The binder covers a patch of strands and adjoining loops on a phage tail protein, where nonpolar side chains lie among charged and polar ones. It is a helical minibinder of 68 residues. All structures and effects here come from a structure prediction model, and real binding may differ.

Target sequence: MASFSNNVKVTNFQIKSTEPIYSNQTWTGQRIMRSTGIQYYNIQFTLNLNPSALTEVNSFLAQYAQGRPFTLSLGVAGTYHGTQTGSVTSTGLIQPGNMIIPTSTNTLAIGEWVQFNNHNKLYRIMERTNTSITIFPALQNTVQASEVIRYNNLIIEAVLDPDNDYTMPVGNIMNITLKATENIQ

Starting binder: SMEKERLKKEAERDLDELERIIDNGEYEKGRKRFLEVADKIFDSFIPGDEDVEPFRKYLLRLLKRLRQ

Predicted complex (target, then binder):
């Protein structure tokens, strides 16, 4: 997970849905979902630093600017605001393309995100019963029976967009705004 | 409140527009617009807010048409 020290502040975090551009991320065995549920998140965020943290930011860029996925905490956006506490698990083996996931008894809030333990794709809860959730987009990786469903302290796994401008004007306060797309898995 | 009522009217307009796009057979445009409308609806209402229920149901109905 990309975790910045207190010398680098992440601000202006934005997240929105997009349809992926197929050419940028197809090498890793990805199966493009052929349903209309093909959706990934785009993020934009600003790193704010003074020159003493320049090495930290340059190290991040050197590591990830060439298409390597990084993970980033969603912060407040990834904090669960409903009543659910404790563990929620899938109760069945569910293949990609399905939107309904059977669960242990849940009180998950519609409109929150979830992630499965085996992959970091963010899914939005569209509908729920006491023993199921309906997610959007459709599932993109197989979910195993008894797999944990994460709903709090969520992360995004993303790849920096190829058209980022990595110029940082030198000064007492420096910043760089980065765009990234959720990693296709 | 006036802000919530404005958001509801906006959601209704956006969903009606999306339905017209789908009715016209413009499925690629419809899929892109669906993502925008869905994000806006879920950003406009607190998770678990019952006022979102008619819009969520409308979204799911339209999604079923787009998945065909």
């Amino acid at each position: 997970m990309a975790s910045f020290s207190n010398n680098v502040k992440v601000t202006n975090f934005q997240i929105k849905s997009t349809e992926p551009i197929y050419s940028n991320q197809t090498w890793t065995g990805q199966r493009i979902m052929r349903s209309t549920g093909i959706q990934y998140y785009n993020i934009q965020f600003t790193l704010n630093l003074n020159p003493s943290a320049l090495t930290e930011v340059n190290s991040f860029l050197a590591q990830y600017a060439q298409g390597r996925p990084f993970t980033l905490s969603l912060g407040v956006a990834g904090t669960y605001h409903g009543t659910q506490t404790g563990s929620v698990t899938s109760t069945g083996l569910i293949q990609p393309g399905n939107m309904i996931i059977p669960t242990s008894t849940n009180t998950l809030a519609i409109g929150e995100w979830v992630q499965f333990n085996n992959h970091n794709k963010l899914y939005r809860i569209m509908e729920r019963t006491n023993t199921s959730i309906t997610i959007f987009p459709a599932l993109q990786n197989t979910v195993q029976a008894s797999e944990v469903i994460r709903y709090n302290n969520l992360i995004i796994e993303a790849v920096l967009d190829p058209d980022n401008d990595y110029t940082m004007p030198v000064g007492n306060i420096m910043n760089i705004t980065l765009k990234a797309t959720e990693n296709i898995q | 409140s006036m802000e919530k009522e404005r958001l509801k009217k906006e959601a209704e307009r956006d969903l009606d527009e999306l339905e017209r796009i789908i009715d016209n057979g413009e499925y690629e445009k419809g899929r892109k617009r669906f993502l925008e409308v869905a994000d806006k609806i879920f950003d406009s209402f607190i998770p678990g807010d019952e006022d979102v229920e008619p819009f969520r149901k409308y979204l799911l109905r339209l999604l079923k048409r787009l998945r065909q």

## Mutant 1

What do L35H in binder helix 2 and R56I in helix 3 do to the starting design?

Predicted affinity is higher, and this becomes the running best. H35 keeps leucine's packing against target S17, T18, E19, Q39 and F136 and adds hydrogen bonds to S17 and E19, which plausibly suits this partly polar site. I56 still touches target I110 and M126 but gives up arginine's backbone hydrogen bond to M126 and salt bridge to E127. Neither substitution is tested alone.

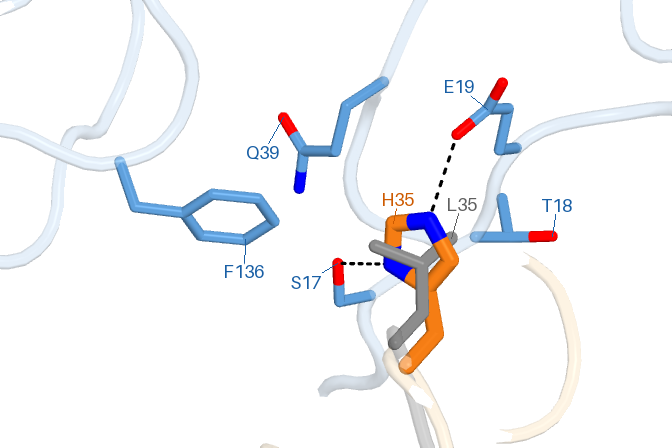
L35H beside target S17, E19 and F136, with the old side chain gray, the new one orange and the target blue. These views use one predicted model apiece and draw its polar contacts as dashes; a bond that most other predictions lack is treated as absent in the text.

## Mutant 2

How do L60Q and L63T, both in helix 3, compare with the running best?

Predicted affinity is much lower, and the model cannot place the binder reliably. L60 had rested on target M126, E127 and T134, and L63 on M99 and F136. Polar replacements probably cover this largely greasy surface poorly.

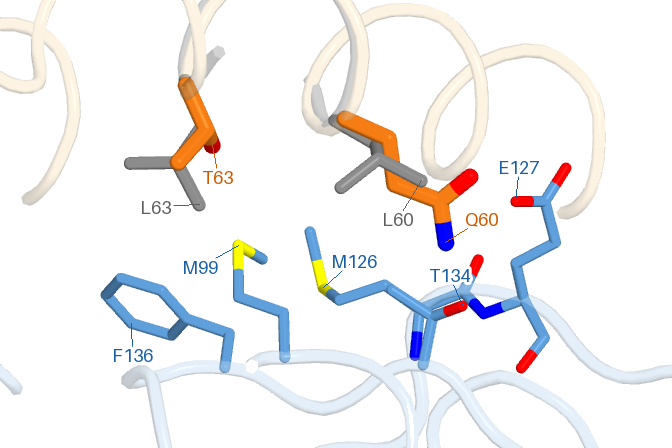
L60Q and L63T, laid onto the earlier pose, near target M99, M126 and F136.

## Mutant 3

What follows from F42Y in helix 2 together with L63A?

The result is a far lower predicted affinity, with no trustworthy pose. Tyrosine adds a hydroxyl to the ring that sat against target G111, R124 and M126, while alanine shortens the side chain that reached M99 and F136. Either could be responsible.

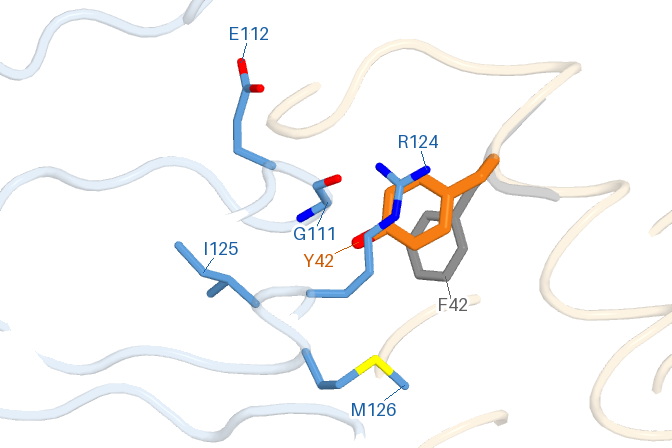
F42Y, laid onto the earlier pose, near target G111, R124 and M126.

## Mutant 4

Suppose F42W is paired with L60Q. What happens?

Again predicted affinity is far lower and the placement uncertain. Both original side chains touched target M126. Tryptophan may crowd the site, but L60Q also appears in mutant 2 and could explain the loss alone.

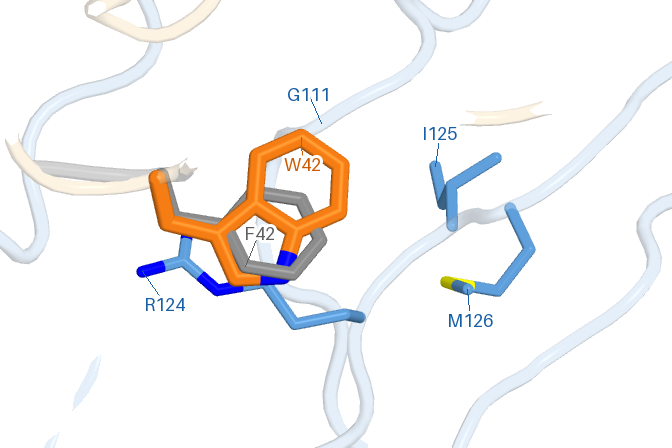
F42W, laid onto the earlier pose, near target G111, R124 and M126.

## Mutant 5

How does the binder fare with L60W and, in the loop between helices 2 and 3, P47L?

Its predicted affinity is much lower. W60 reaches target M99 and hydrogen bonds to E127, and L47 touches G111 and E112. However, binder G48 loses its backbone hydrogen bond to target I110, and binder L63 leaves M99. Extra bulk or a looser loop may disturb neighboring contacts.

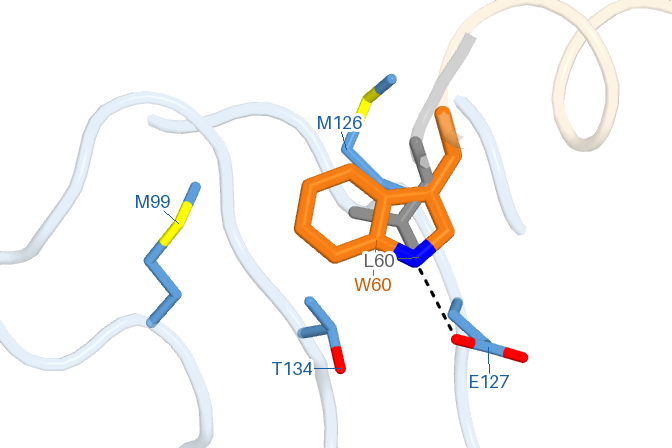
L60W among target M99, M126, E127 and T134.

## Mutant 6

What is the effect of E28Q and F34L in helix 2?

Predicted affinity is about the same. Q28 loses glutamate's hydrogen bond to the backbone of target S35, while L34 packs against target F136 as phenylalanine did. An aromatic ring seems optional here. Mutant 1 remains the running best.

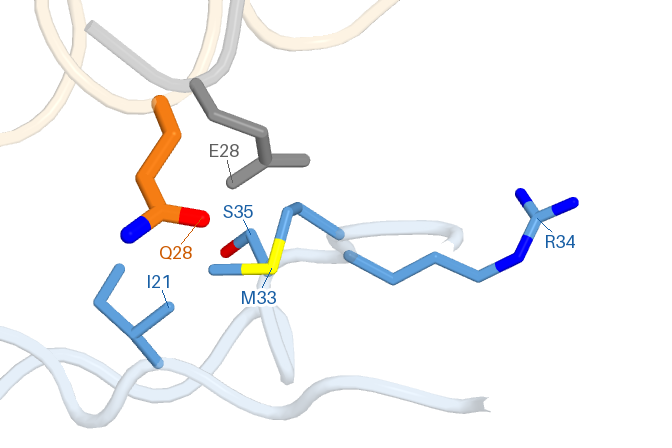
E28Q near target I21, M33 and S35.

## Mutant 7

What about E28R with A38L, also in helix 2?

This pair gives higher predicted affinity and becomes the running best, retaining L35H and R56I. Alanine had no steady contact, whereas L38 reaches target M126 and F136, plausibly filling a nonpolar gap. R28 only grazes target I21 and Y22. Binder K57 also gains a salt bridge to target E127, so the credit cannot be assigned to one change.

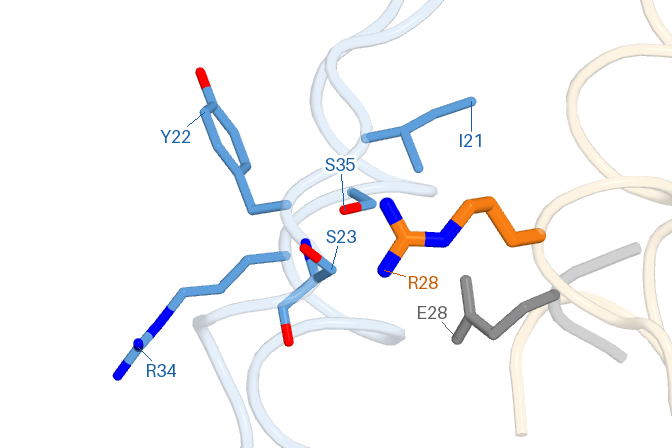
E28R near target I21, Y22 and S35.

## Mutant 8

Where do R31T and H35A, both in helix 2, leave the design?

They leave it with much lower predicted affinity. T31 loses arginine's salt bridge to target E19, and A35 loses histidine's hydrogen bonds to S17 and E19 along with most of its packing. Both side chains appear too short to hold these contacts.

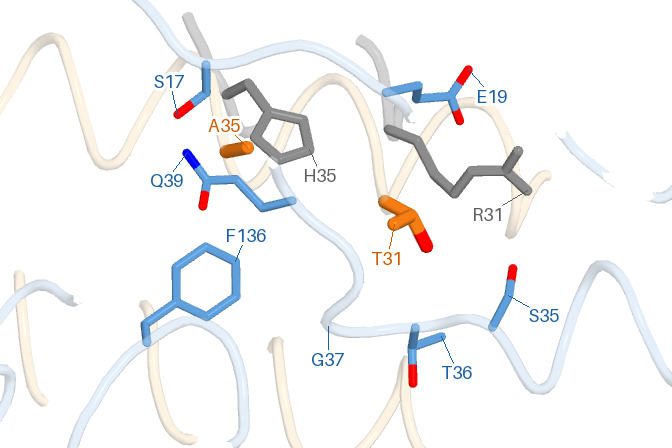
H35A and R31T near target S17, E19 and Q39.

## Mutant 9

What comes of G48S in the loop and R67L at the end of helix 3?

Predicted affinity is far lower, and the binder shifts position. The backbone hydrogen bond from residue 48 to target I110 disappears, while residue 67 only brushes M99 before and after. Glycine may permit a loop shape that serine disfavors.

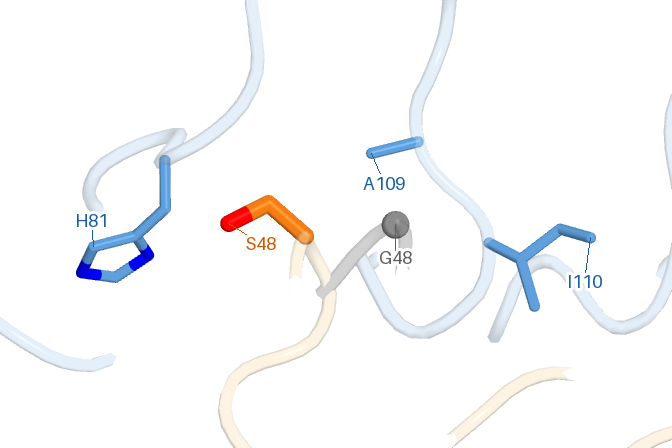
G48S near target H81, A109 and I110.

## Mutant 10

How does helix 2 respond to L38P and D39K?

Predicted affinity is much lower, with no dependable pose. Proline tends to break helices and replaces the leucine covering target M126 and F136. Lysine puts a positive charge near target K16, where aspartate had hydrogen bonded to the backbone of S17. Both are plausible causes.

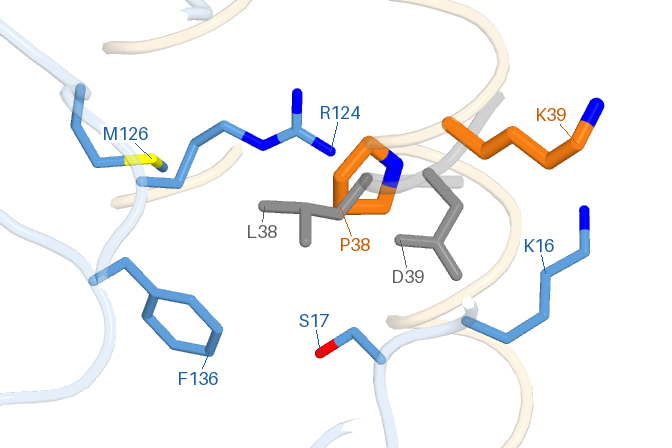
D39K and L38P, laid onto the earlier pose, near target K16, S17 and M126.

## Mutant 11

Do R31N and R67K change the prediction?

Predicted affinity hardly moves, so the running best stands. N31 replaces the salt bridge to target E19 with a hydrogen bond, and K67 stays peripheral. The binder's tail also gains backbone hydrogen bonds to target R34 and S35. Position 31 apparently can do without a charge.

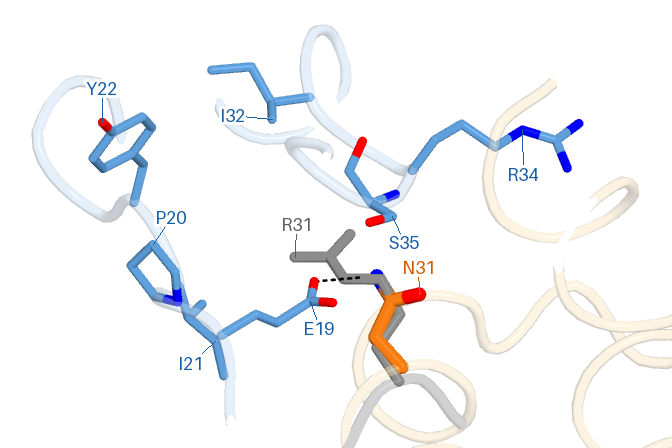
R31N near target E19 and S35.

## Mutant 12

What happens with L66A and Q68M at the binder's C-terminal end?

Predicted affinity is much lower. Neither position holds a steady target contact before or after, although binder K57 loses its salt bridge to target E127. The contacts do not readily explain so large a loss.

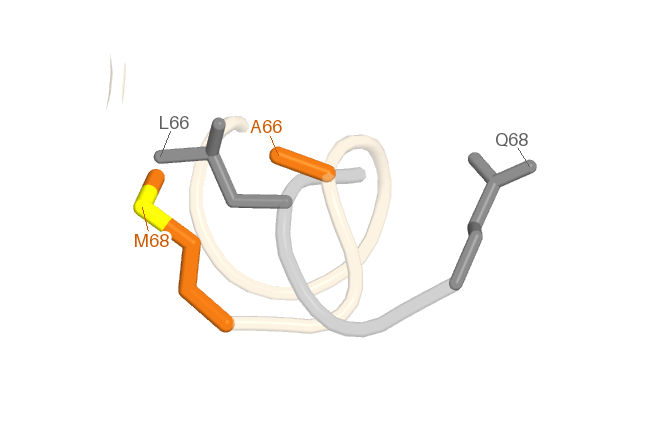
Q68M and L66A, with the old binder laid onto the new pose and no target residue close enough to draw.

## Mutant 13

How do D39E and D43A in helix 2 fare?

They give a lower predicted affinity. The longer E39 forms a salt bridge with target R124 but loses aspartate's backbone hydrogen bond to S17 and its packing on K16. Position 43 has no steady contact either way. Aspartate's shorter reach may fit better, though the two effects cannot be separated.

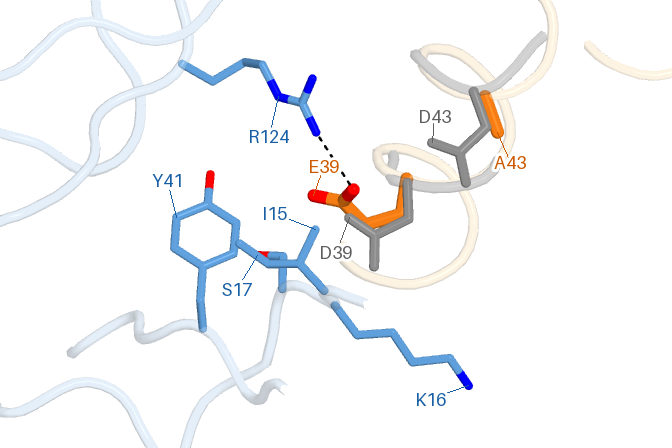
D39E and D43A near target K16, S17 and R124.

## Mutant 14

What if F42Y is combined with E53I in helix 3?

Predicted affinity is far lower. Y42 keeps the ring's contacts, adds target I110 and hydrogen bonds to the backbone of I125, while I53 touches I110 as glutamate did. The salt bridge from binder K57 to target E127 is lost. These contacts leave the size of the drop unexplained, though both mutants carrying F42Y fare badly.

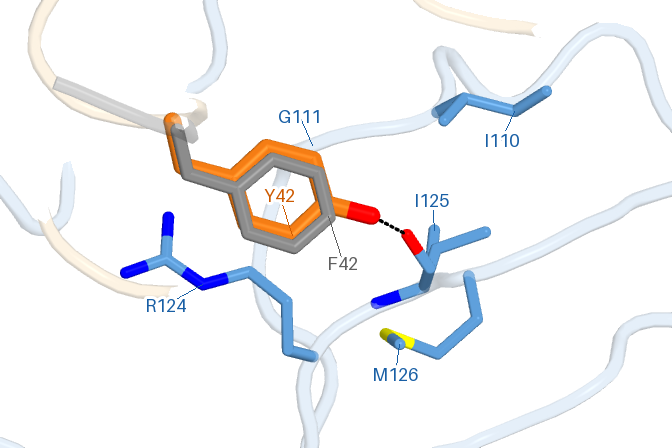
F42Y among target I110, R124, I125 and M126.

## Mutant 15

What do R31M and P47L do together?

They yield much lower predicted affinity. M31 still touches target E19 but cannot form a salt bridge, and L47 loses proline's contacts with target G111 and E112. Since mutant 5 also carries P47L, the loop is a reasonable suspect.

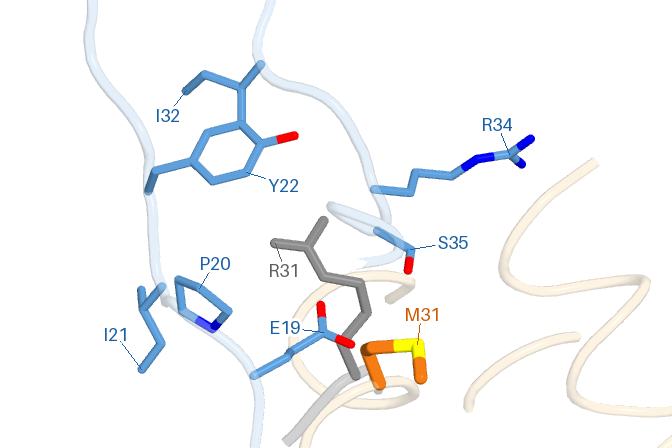
R31M near target E19 and S35.

## Mutant 16

How does the design take G48W in the loop and V52F in helix 3?

Predicted affinity ends up far lower. W48 packs against target I110 but loses glycine's backbone hydrogen bond to it, and F52 makes no steady contact where valine had grazed I110. As with G48S, a side chain at 48 may distort the loop.

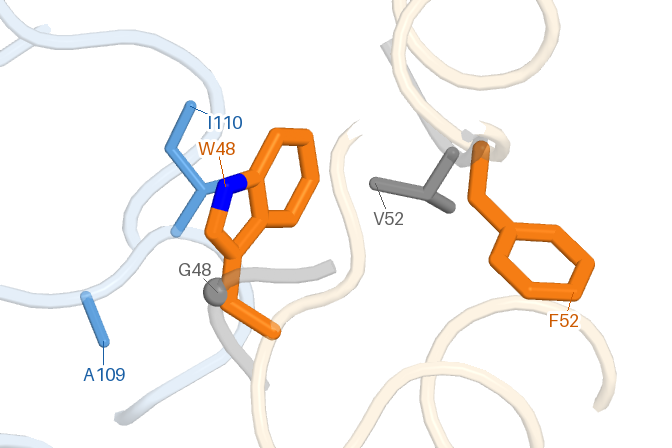
G48W and V52F near target A109 and I110.

## Mutant 17

What is the outcome of L38E with P47I?

Much lower predicted affinity results, and the pose is unreliable. Glutamate brings a charge to the spot facing nonpolar target M126 and F136, while isoleucine replaces the rigid proline that lay against G111 and E112. Either could upset the fit.

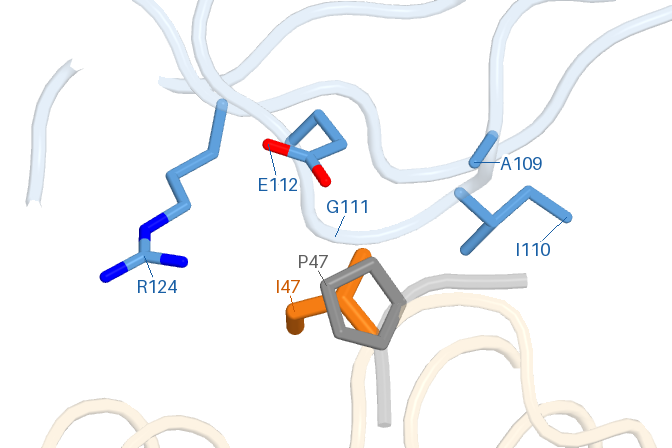
P47I, laid onto the earlier pose, near target G111 and E112.

## Mutant 18

What do R31K and K32R in helix 2 bring?

Predicted affinity is essentially unchanged. K31 preserves the salt bridge to target E19, and R32, like the lysine before it, only skims target I21. Both keep their positive charge, which likely explains the tolerance.

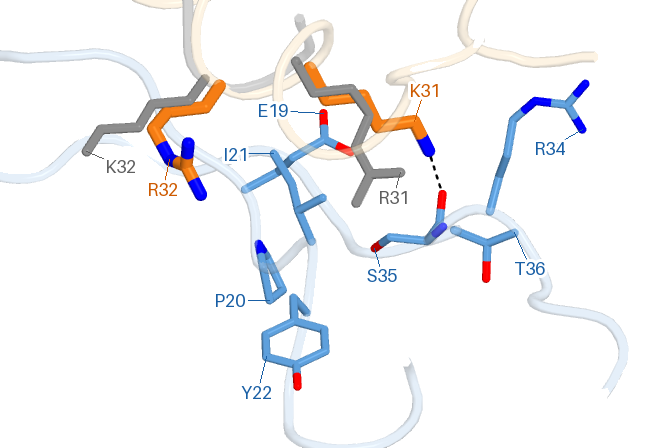
R31K and K32R near target E19 and I21.

## What the target wants

The best design overall is mutant 7, carrying E28R, L35H, A38L and R56I. Its predicted affinity is much higher than that of the starting design, and its modelled interface is confident.

Final binder: SMEKERLKKEAERDLDELERIIDNGEYRKGRKRFHEVLDKIFDSFIPGDEDVEPFIKYLLRLLKRLRQ

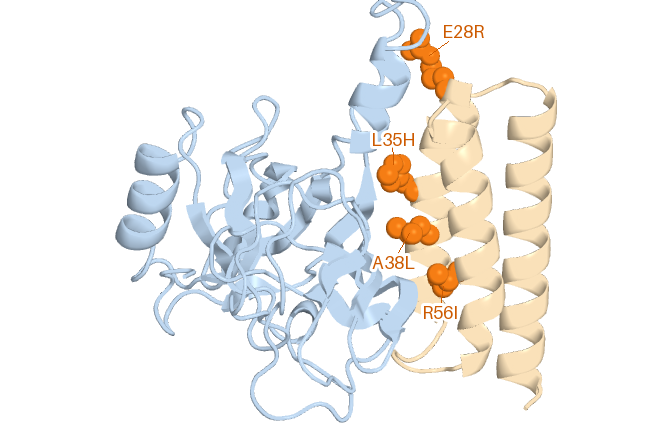
The final complex, with the target pale blue, the binder pale orange and the substituted side chains as orange spheres.

Because substitutions come in pairs, preferences at single positions are inferences. The predictions favor nonpolar cover over target M99, M126 and F136, supplied by binder L38, F42, I56, L60 and L63, with phenylalanine or leucine at 34.

Around this center, they favor polar partners: binder H35 for target S17 and E19, D39 for the backbone of S17, and K57 for E127. At binder position 31, arginine, lysine or asparagine can serve target E19. In the binder's loop, P47 and G48 are favored against target I110, G111 and E112.

The predictions argue against polar or charged replacements at binder positions 38, 60 and 63, larger rings at 42 and 60, proline within helix 2, and replacing H35, D39, P47 or G48. Even an added hydrogen bond or salt bridge can accompany lower predicted affinity when existing contacts are lost.